# Tuning a nanobody against elongation factor 1-beta

The target, a sequence from elongation factor 1-beta: MGEVAAVYKIMLDMEKKEHIKDILKEIGAREIQEEPIGFGITALKVIFILEDSSGNTEELEKKINKIEGINSVQVEGVSLV

The starting binder, a nanobody of 126 residues: QVQLVESGGGLVQAGGSLRLSCAVSGRTFSISAVGWFRQAPGKEREFVATILWNVGRALYADSVKGRFTISRDTAKNMVFLQMNSLKIEDTALYYCAVSTSRWIDMTNPEKTYAYWGQGTQVTVSS

Predicted complex (target, then binder):
């Protein structure tokens, strides 16, 4: 069965960063990396492993966008694992 | 060599529907994704949708989510784009493209697609 690694870049309110990371782990994030992007702002690079076509990436993005303090969620890429 | 032939383009009224087809031939054993891109006159070519060949998972540009559906027939090496609720701004030359890369870069999707068709014109009128 094919799995897909989906990589997201998440912009957020810096004051809520640690809380958001905890929530991302709860919803299944496999890996969370902090990426400094300049001007004192840090983005998160977040990796999820998705099951084959049974999963819905739109559902995952909706869950992430509902977290208080999320400014944007962008898919950076996908790969087969 | 991989060859791509798009079909199904044409003139359609706003609010209407159209289905594009892409036939993929040649050395197809390394296909990782097949996508659709479009280019309106005077604009840069933009990503529309892609389907990961082995798993059937689809990704869409925000501008077409909920209106367009990409699908594939692995036995016939064909990919389809069902376009519903068409808008005038959907007018463009639509290209089918194949990626053989294991990483599909969504920040600059065009660069991960190595093989391209000639395009099929979609014109949406009021």

Residues are numbered sequentially along each chain, not by an antibody scheme. The site centers on the target strand from V75 to S79 and the loop residue L80 just beyond it. Around these lie V4, V7, Y8 and L50 on other strands, a loop containing E51 to S53, and the helical residues T57 and E61.

The nanobody's CDR3 runs along the central strand, making backbone hydrogen bonds to E76, V78 and L80. Its CDR2 covers the adjoining surface around V4, L50 and V78, and its framework residue K65 forms a salt bridge with the target's E61.

Every structure and binding outcome here is a computed prediction, with no affinity measurement behind it. Each design is built on, and compared with, the best one so far, which we call the baseline. Mutations always refer to the nanobody.

## CDR3 around the target's E76

The first design is M106L. In CDR3, M106 lies against the target's V75, E76 and G77 and shares a backbone hydrogen bond with E76. The mutation is predicted to be severely damaging, and the starting design remains the baseline. The variant cannot be placed on the target with confidence, so its contacts are unknown. Methionine is slender and flexible, and may settle against the strand in a way that branched leucine cannot.

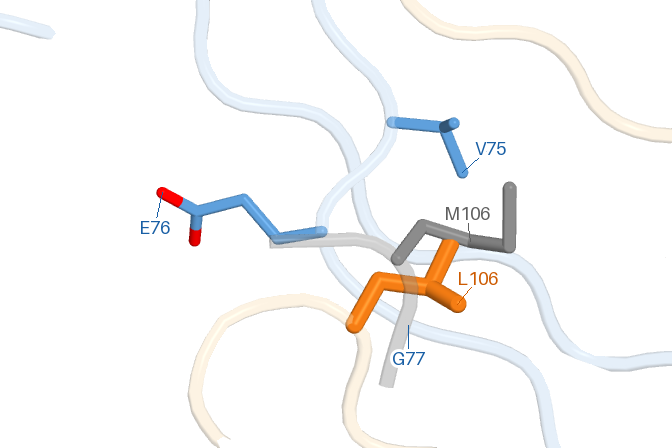
M106L beside the target's V75, E76 and G77, with the old side chain in gray, the new one in orange and target residues in blue. Throughout, dashed lines are the polar contacts of just the one model drawn; a bond that most other predictions lack is treated as absent in the text.

Next door, T107V changes a CDR3 residue that rests on the target's E76. Predicted affinity is higher, and this design becomes the baseline. Valine keeps the same contact. It has nearly threonine's shape, with a methyl in place of the hydroxyl, so a likely explanation is that a nonpolar group sits more comfortably against the carbon portion of the glutamate.

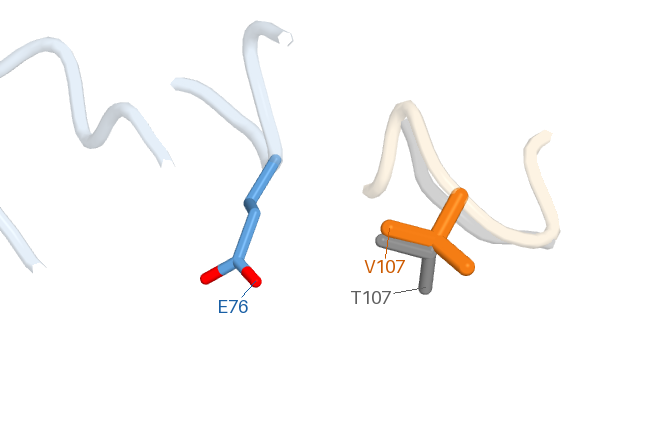
T107V with the target's E76.

## CDR2 and the ends of the central strand

G56Q/L59Q puts two glutamines into CDR2. G56 only grazes the target's S53, while L59 sits against its V78. Together they are expected to reduce affinity sharply, so neither is kept. Q56 just brushes D52, Q59 has only glancing contact with T57, V75 and V78, and the nanobody's L52 loses touch with V4. A polar amide may be a poor cover for those valines, or the loop may need glycine's flexibility. The pair does not separate these explanations.

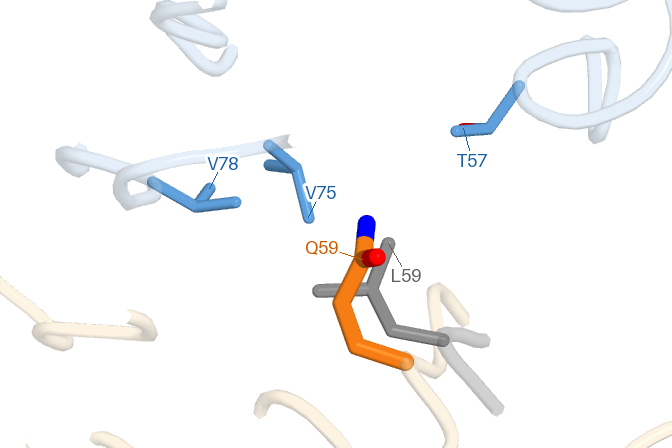
L59Q with the target's T57, V75 and V78.

S32V/R102N addresses the target's L80 from two loops. S32 in CDR1 barely reaches it, and R102 in CDR3 hydrogen-bonds to its backbone. The pair is predicted to be tolerated, with no clear gain, and the baseline stands. V32 is still only in marginal contact. N102 retains a hydrogen bond to L80 but loses the backbone-to-backbone one, while the nanobody's V55 picks up L80 and its R57 picks up V4. These gains and losses may roughly cancel.

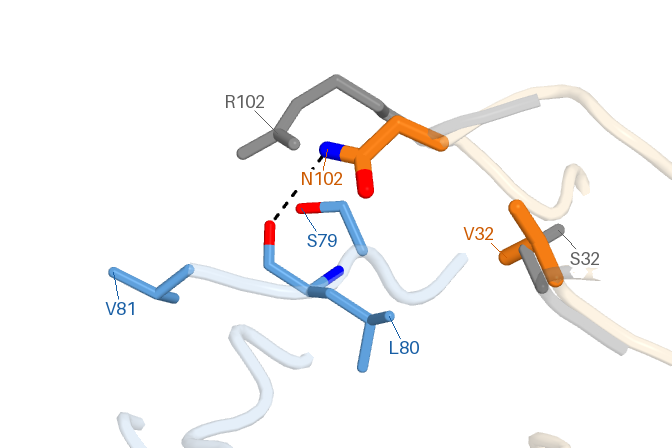
R102N and S32V with the target's S79, L80 and V81.

V107F places an aromatic ring where valine touches the target's E76. Predicted affinity is essentially unchanged, so valine stays. The phenylalanine reaches K9, Q74 and V75 as well as E76, showing that the model has room for it. Much of that added surface is polar, which may be why a larger footprint brings no benefit.

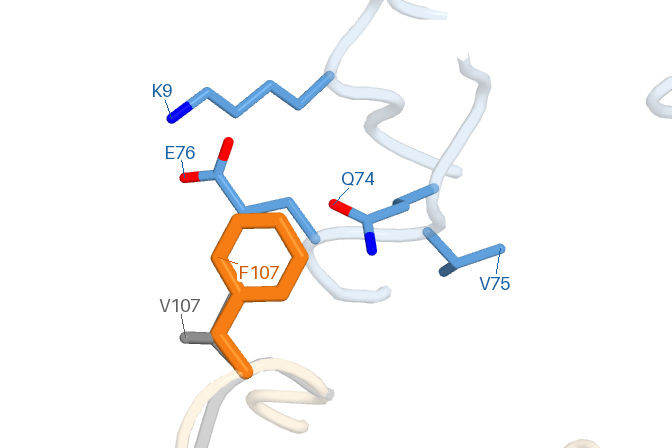
V107F with the target's K9, Q74, V75 and E76.

## The hydrophobic surface around V78

L52H/A58R alters two CDR2 residues with different roles. In the baseline, L52 nestles against the target's V4, V78 and L80, and A58 makes a backbone hydrogen bond with its G55. Predicted affinity is far lower, and both mutations are dropped. No reliable bound arrangement emerges. Histidine could be too polar for that hydrophobic patch, or arginine could crowd the loop, but either mutation might be responsible.

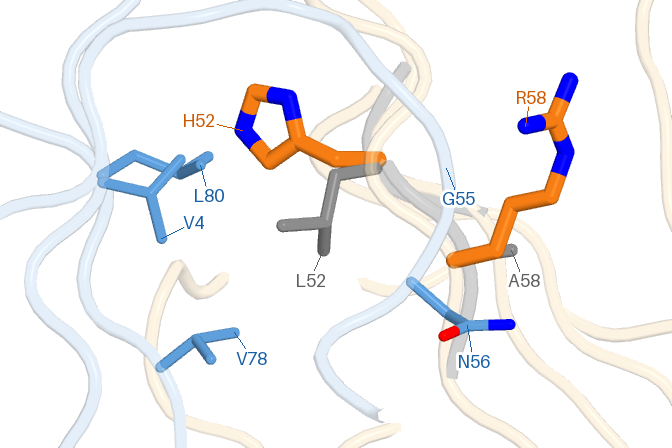
L52H/A58R laid onto the earlier design's pose, with the target's V4, G55, N56, V78 and L80.

L52I moves the branch point of the same leucine that contacts the target's V4, V78 and L80. This is predicted to be advantageous, and it joins T107V in the baseline. Isoleucine itself touches only V78, but its surroundings adjust. The nanobody's S32 now meets L80 and its V55 reaches E3 and E51, while L59 and I104 give up their packing against V78. The benefit plausibly comes from how the loops settle around the new shape, since residue 52 actually touches less of the target.

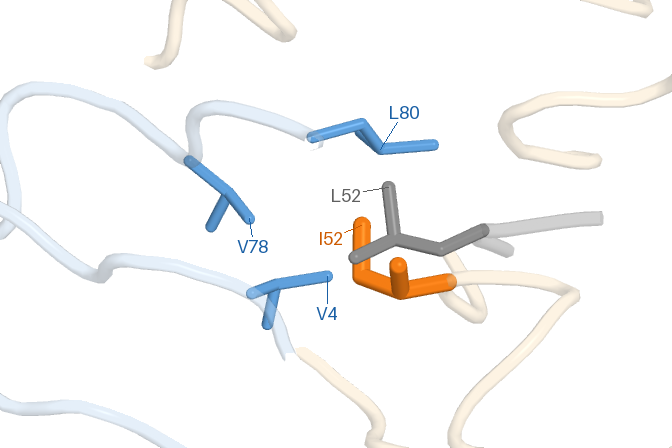
L52I with the target's V4, V78 and L80.

In CDR3, I104F enlarges a residue whose backbone hydrogen-bonds to that of the target's V78. The change is expected to reduce affinity greatly and is not carried forward. The prediction gives no trustworthy placement for the binder. Phenylalanine can make the same backbone bond in principle, so the trouble probably lies with the ring, which may keep CDR3 from lying close to the strand.

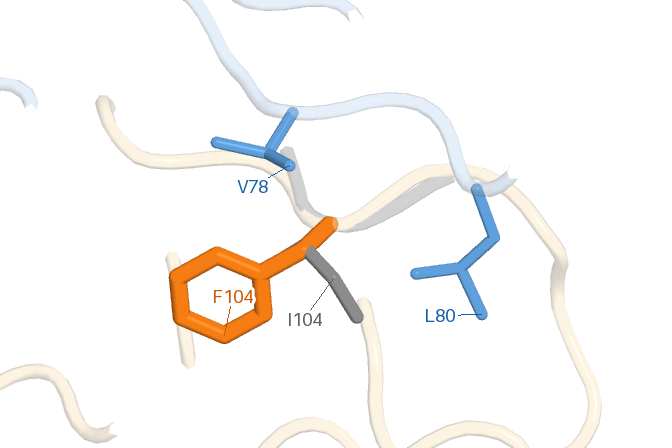
I104F with the target's V78 and L80.

L59G removes a CDR2 side chain that now leans on the target's T57. Predicted affinity is lower, and leucine is retained. Glycine makes no consistent contact with the target. The neighboring A58 also loses its backbone hydrogen bond to T57, although the nanobody's R57 gains contact with G55. A substantial side chain at 59 seems to help hold this stretch against the helix.

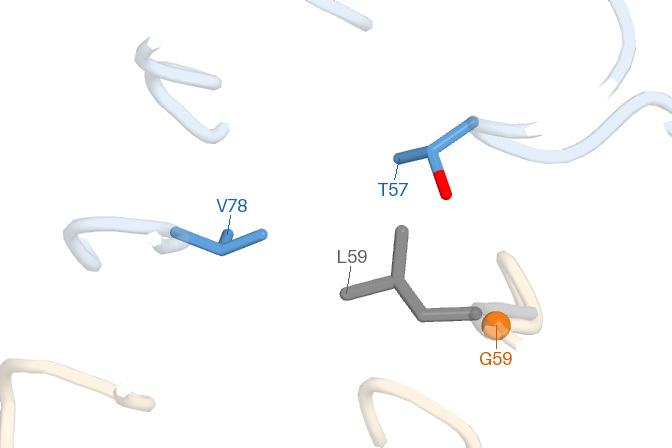
L59G with the target's T57 and V78.

With I52F, a ring replaces the isoleucine resting on the target's V78. The mutation is predicted to be strongly damaging, leaving the baseline as it was. F52 contacts V4, V78 and L80, but the binder shifts. The nanobody's V55 trades E3 and V4 for L80, and S32 loses L80, while R57 gains V4 and L59 regains V78. The ring appears to fit only by pushing the interface into a less favorable arrangement.

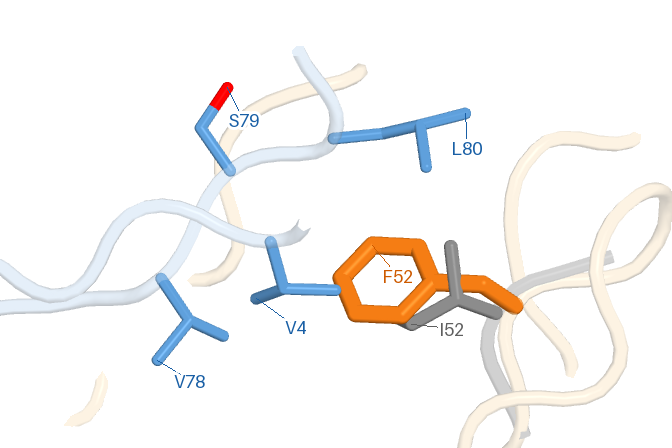
I52F with the target's V4, V78, S79 and L80, the old binder laid onto the new pose.

L59S swaps the leucine against the target's T57 for a small polar residue. A large drop in affinity is predicted, and the mutation is set aside. Like glycine, serine finds no lasting partner. Farther along CDR2, V55 loses E3 and E51, and R57 loses its hydrogen bond to the E51 backbone. This again suggests that bulk at 59 supports the loop, although the contacts do not establish why serine fares worse than glycine.

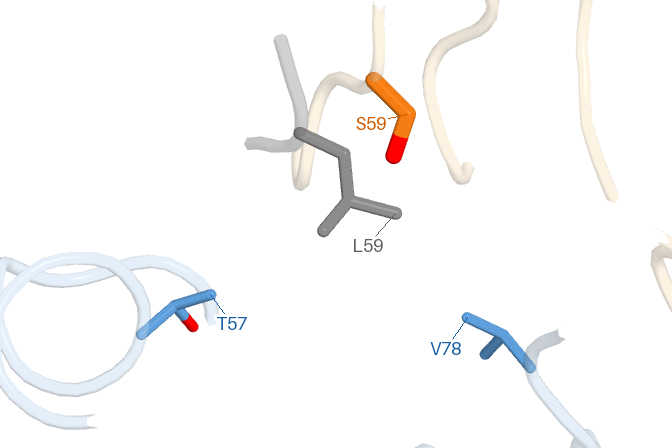
L59S with the target's T57 and V78.

## CDR3 from G77 to L80

D105S changes a CDR3 aspartate that only skims the target's E76 and G77. It is expected to reduce affinity, so aspartate stays. Serine skims the same residues, and over in CDR2, A58 loses its hydrogen bond to T57. The local contacts do not explain the result. One possibility is that D105 helps shape the nanobody's own loop.

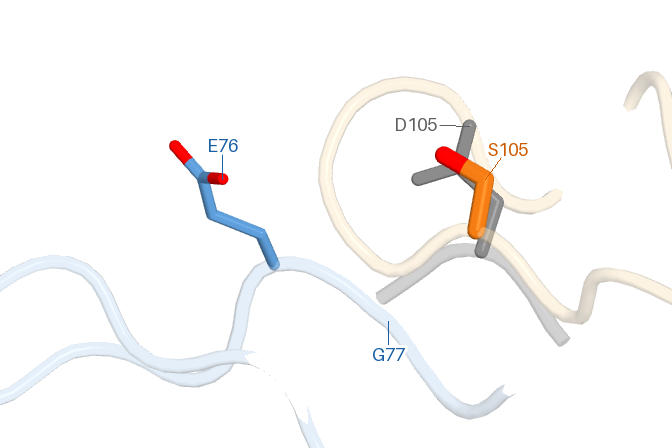
D105S with the target's E76 and G77.

W103Y/I104P changes the middle of CDR3. W103 spreads across the target's V7 and E76 through S79, while I104 pairs its backbone with V78. Predicted affinity falls steeply, and the baseline is unchanged. The model cannot settle on a convincing complex. Tyrosine offers less surface than tryptophan, and proline lacks the backbone NH used in strand pairing. Both are plausible liabilities, but their shares are unknown.

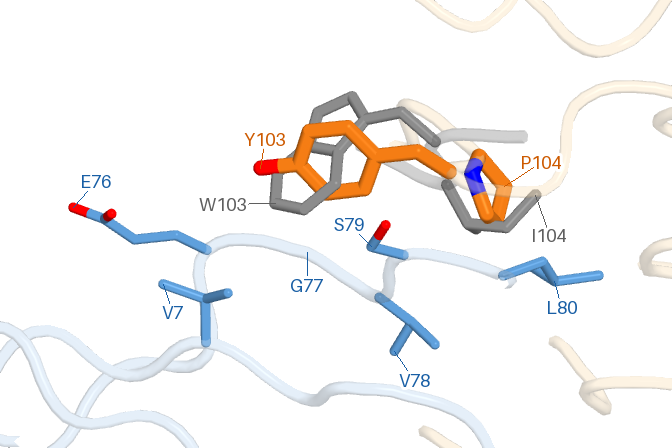
W103Y/I104P laid onto the earlier design's pose, with the target's V7, E76 through S79, and L80.

L59H/R102D combines a CDR2 mutation with a charge reversal in CDR3. L59 contacts the target's T57, and R102 hydrogen-bonds to the backbone of its L80. The combination is predicted to be highly damaging and is discarded. H59 touches both T57 and V78, while D102 keeps only the backbone-to-backbone bond with L80. The nanobody's S32 also loses L80, and its R57 loses the bond to E51. Aspartate cannot donate side-chain hydrogen bonds as arginine and asparagine can, which may matter, but histidine could also contribute.

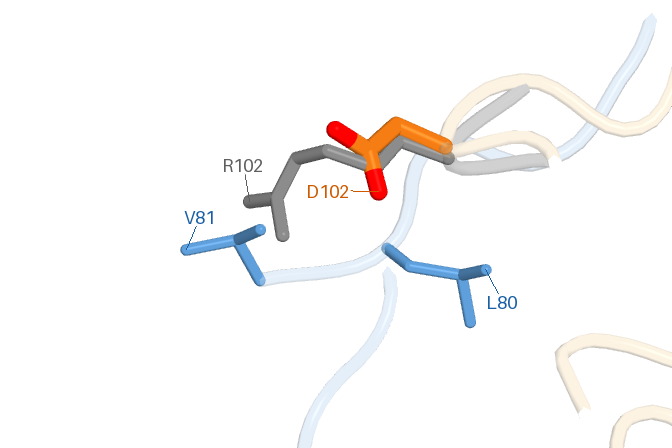
R102D with the target's L80 and V81.

S101K lengthens and charges a CDR3 residue at the fringe of the target's L80. Predicted affinity is lower, so serine remains. Lysine makes the same faint contact and forms no salt bridge with the target. The contacts offer no clear reason for the loss.

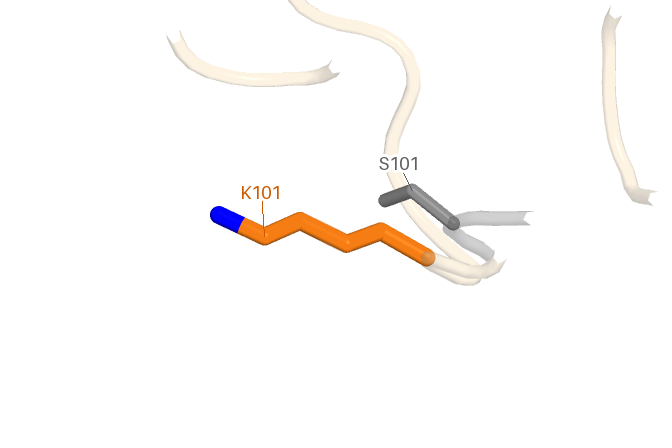
S101K, with no target residue close enough to be drawn.

## CDR2 between L50 and the helix

R57I/L59Y changes the residues on either side of the nanobody's A58. R57 lies against the target's L50 and hydrogen-bonds to S53 and the E51 backbone, while L59 touches the target's T57. The pair is expected to enhance affinity and becomes the new baseline. I57 gives up the hydrogen bonds but packs against L50 and T57. Y59 covers T57, V75 and V78 and hydrogen-bonds to the target's Y8. Better hydrophobic coverage with a well-placed hydroxyl is a likely explanation, though neither mutation can be credited alone.

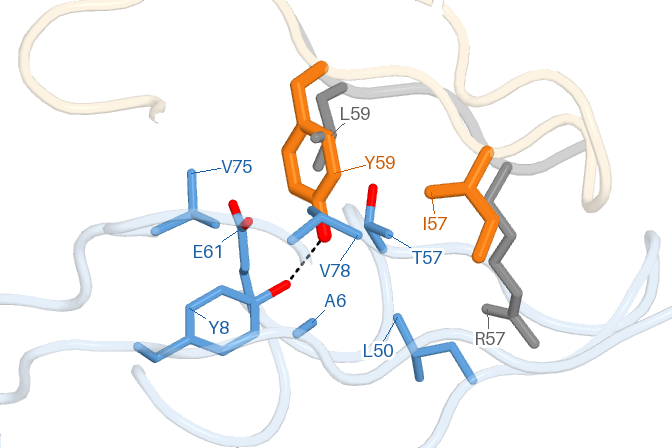
R57I/L59Y with the target's A6, Y8, L50, T57, E61, V75 and V78.

## What the target wants from a binder

The best design overall carries L52I/R57I/L59Y/T107V. Its predicted affinity is far higher than that of the starting nanobody, and its interface is modelled with confidence.

Its sequence: QVQLVESGGGLVQAGGSLRLSCAVSGRTFSISAVGWFRQAPGKEREFVATIIWNVGIAYYADSVKGRFTISRDTAKNMVFLQMNSLKIEDTALYYCAVSTSRWIDMVNPEKTYAYWGQGTQVTVSS

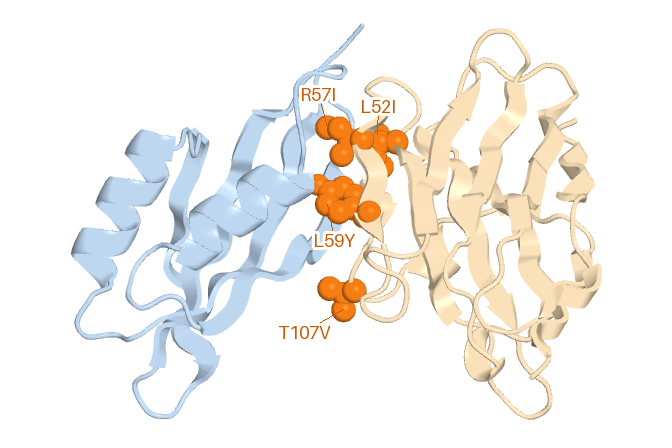
The final complex, with the target in pale blue, the binder in pale orange and side chains that differ from the start as orange spheres.

The predictions favor a CDR3 that follows the target's central strand, with R102, I104 and M106 pairing their backbones with L80, V78 and E76, and W103 lying broadly across it. They support keeping methionine at 106, isoleucine at 104 and the lightly contacting S101 and D105. At 107, a nonpolar side chain is preferred to threonine, and valine is enough.

In CDR2, the predictions favor a compact, branched isoleucine at 52 against the target's V78, with V55 covering G2 to V4 and E51, and A58 bonding through its backbone to T57. Isoleucine at 57 and tyrosine at 59 are favored as a pair, spanning the target's L50, T57, V75 and V78 and reaching its Y8.

The changes to avoid, according to these predictions, are phenylalanine at 52 or 104, leucine at 106 and very small residues at 59. Proline at 104, aspartate at 102 and polar replacements at 52 or 59 also deserve caution, although, apart from serine at 59, they appear only alongside other mutations.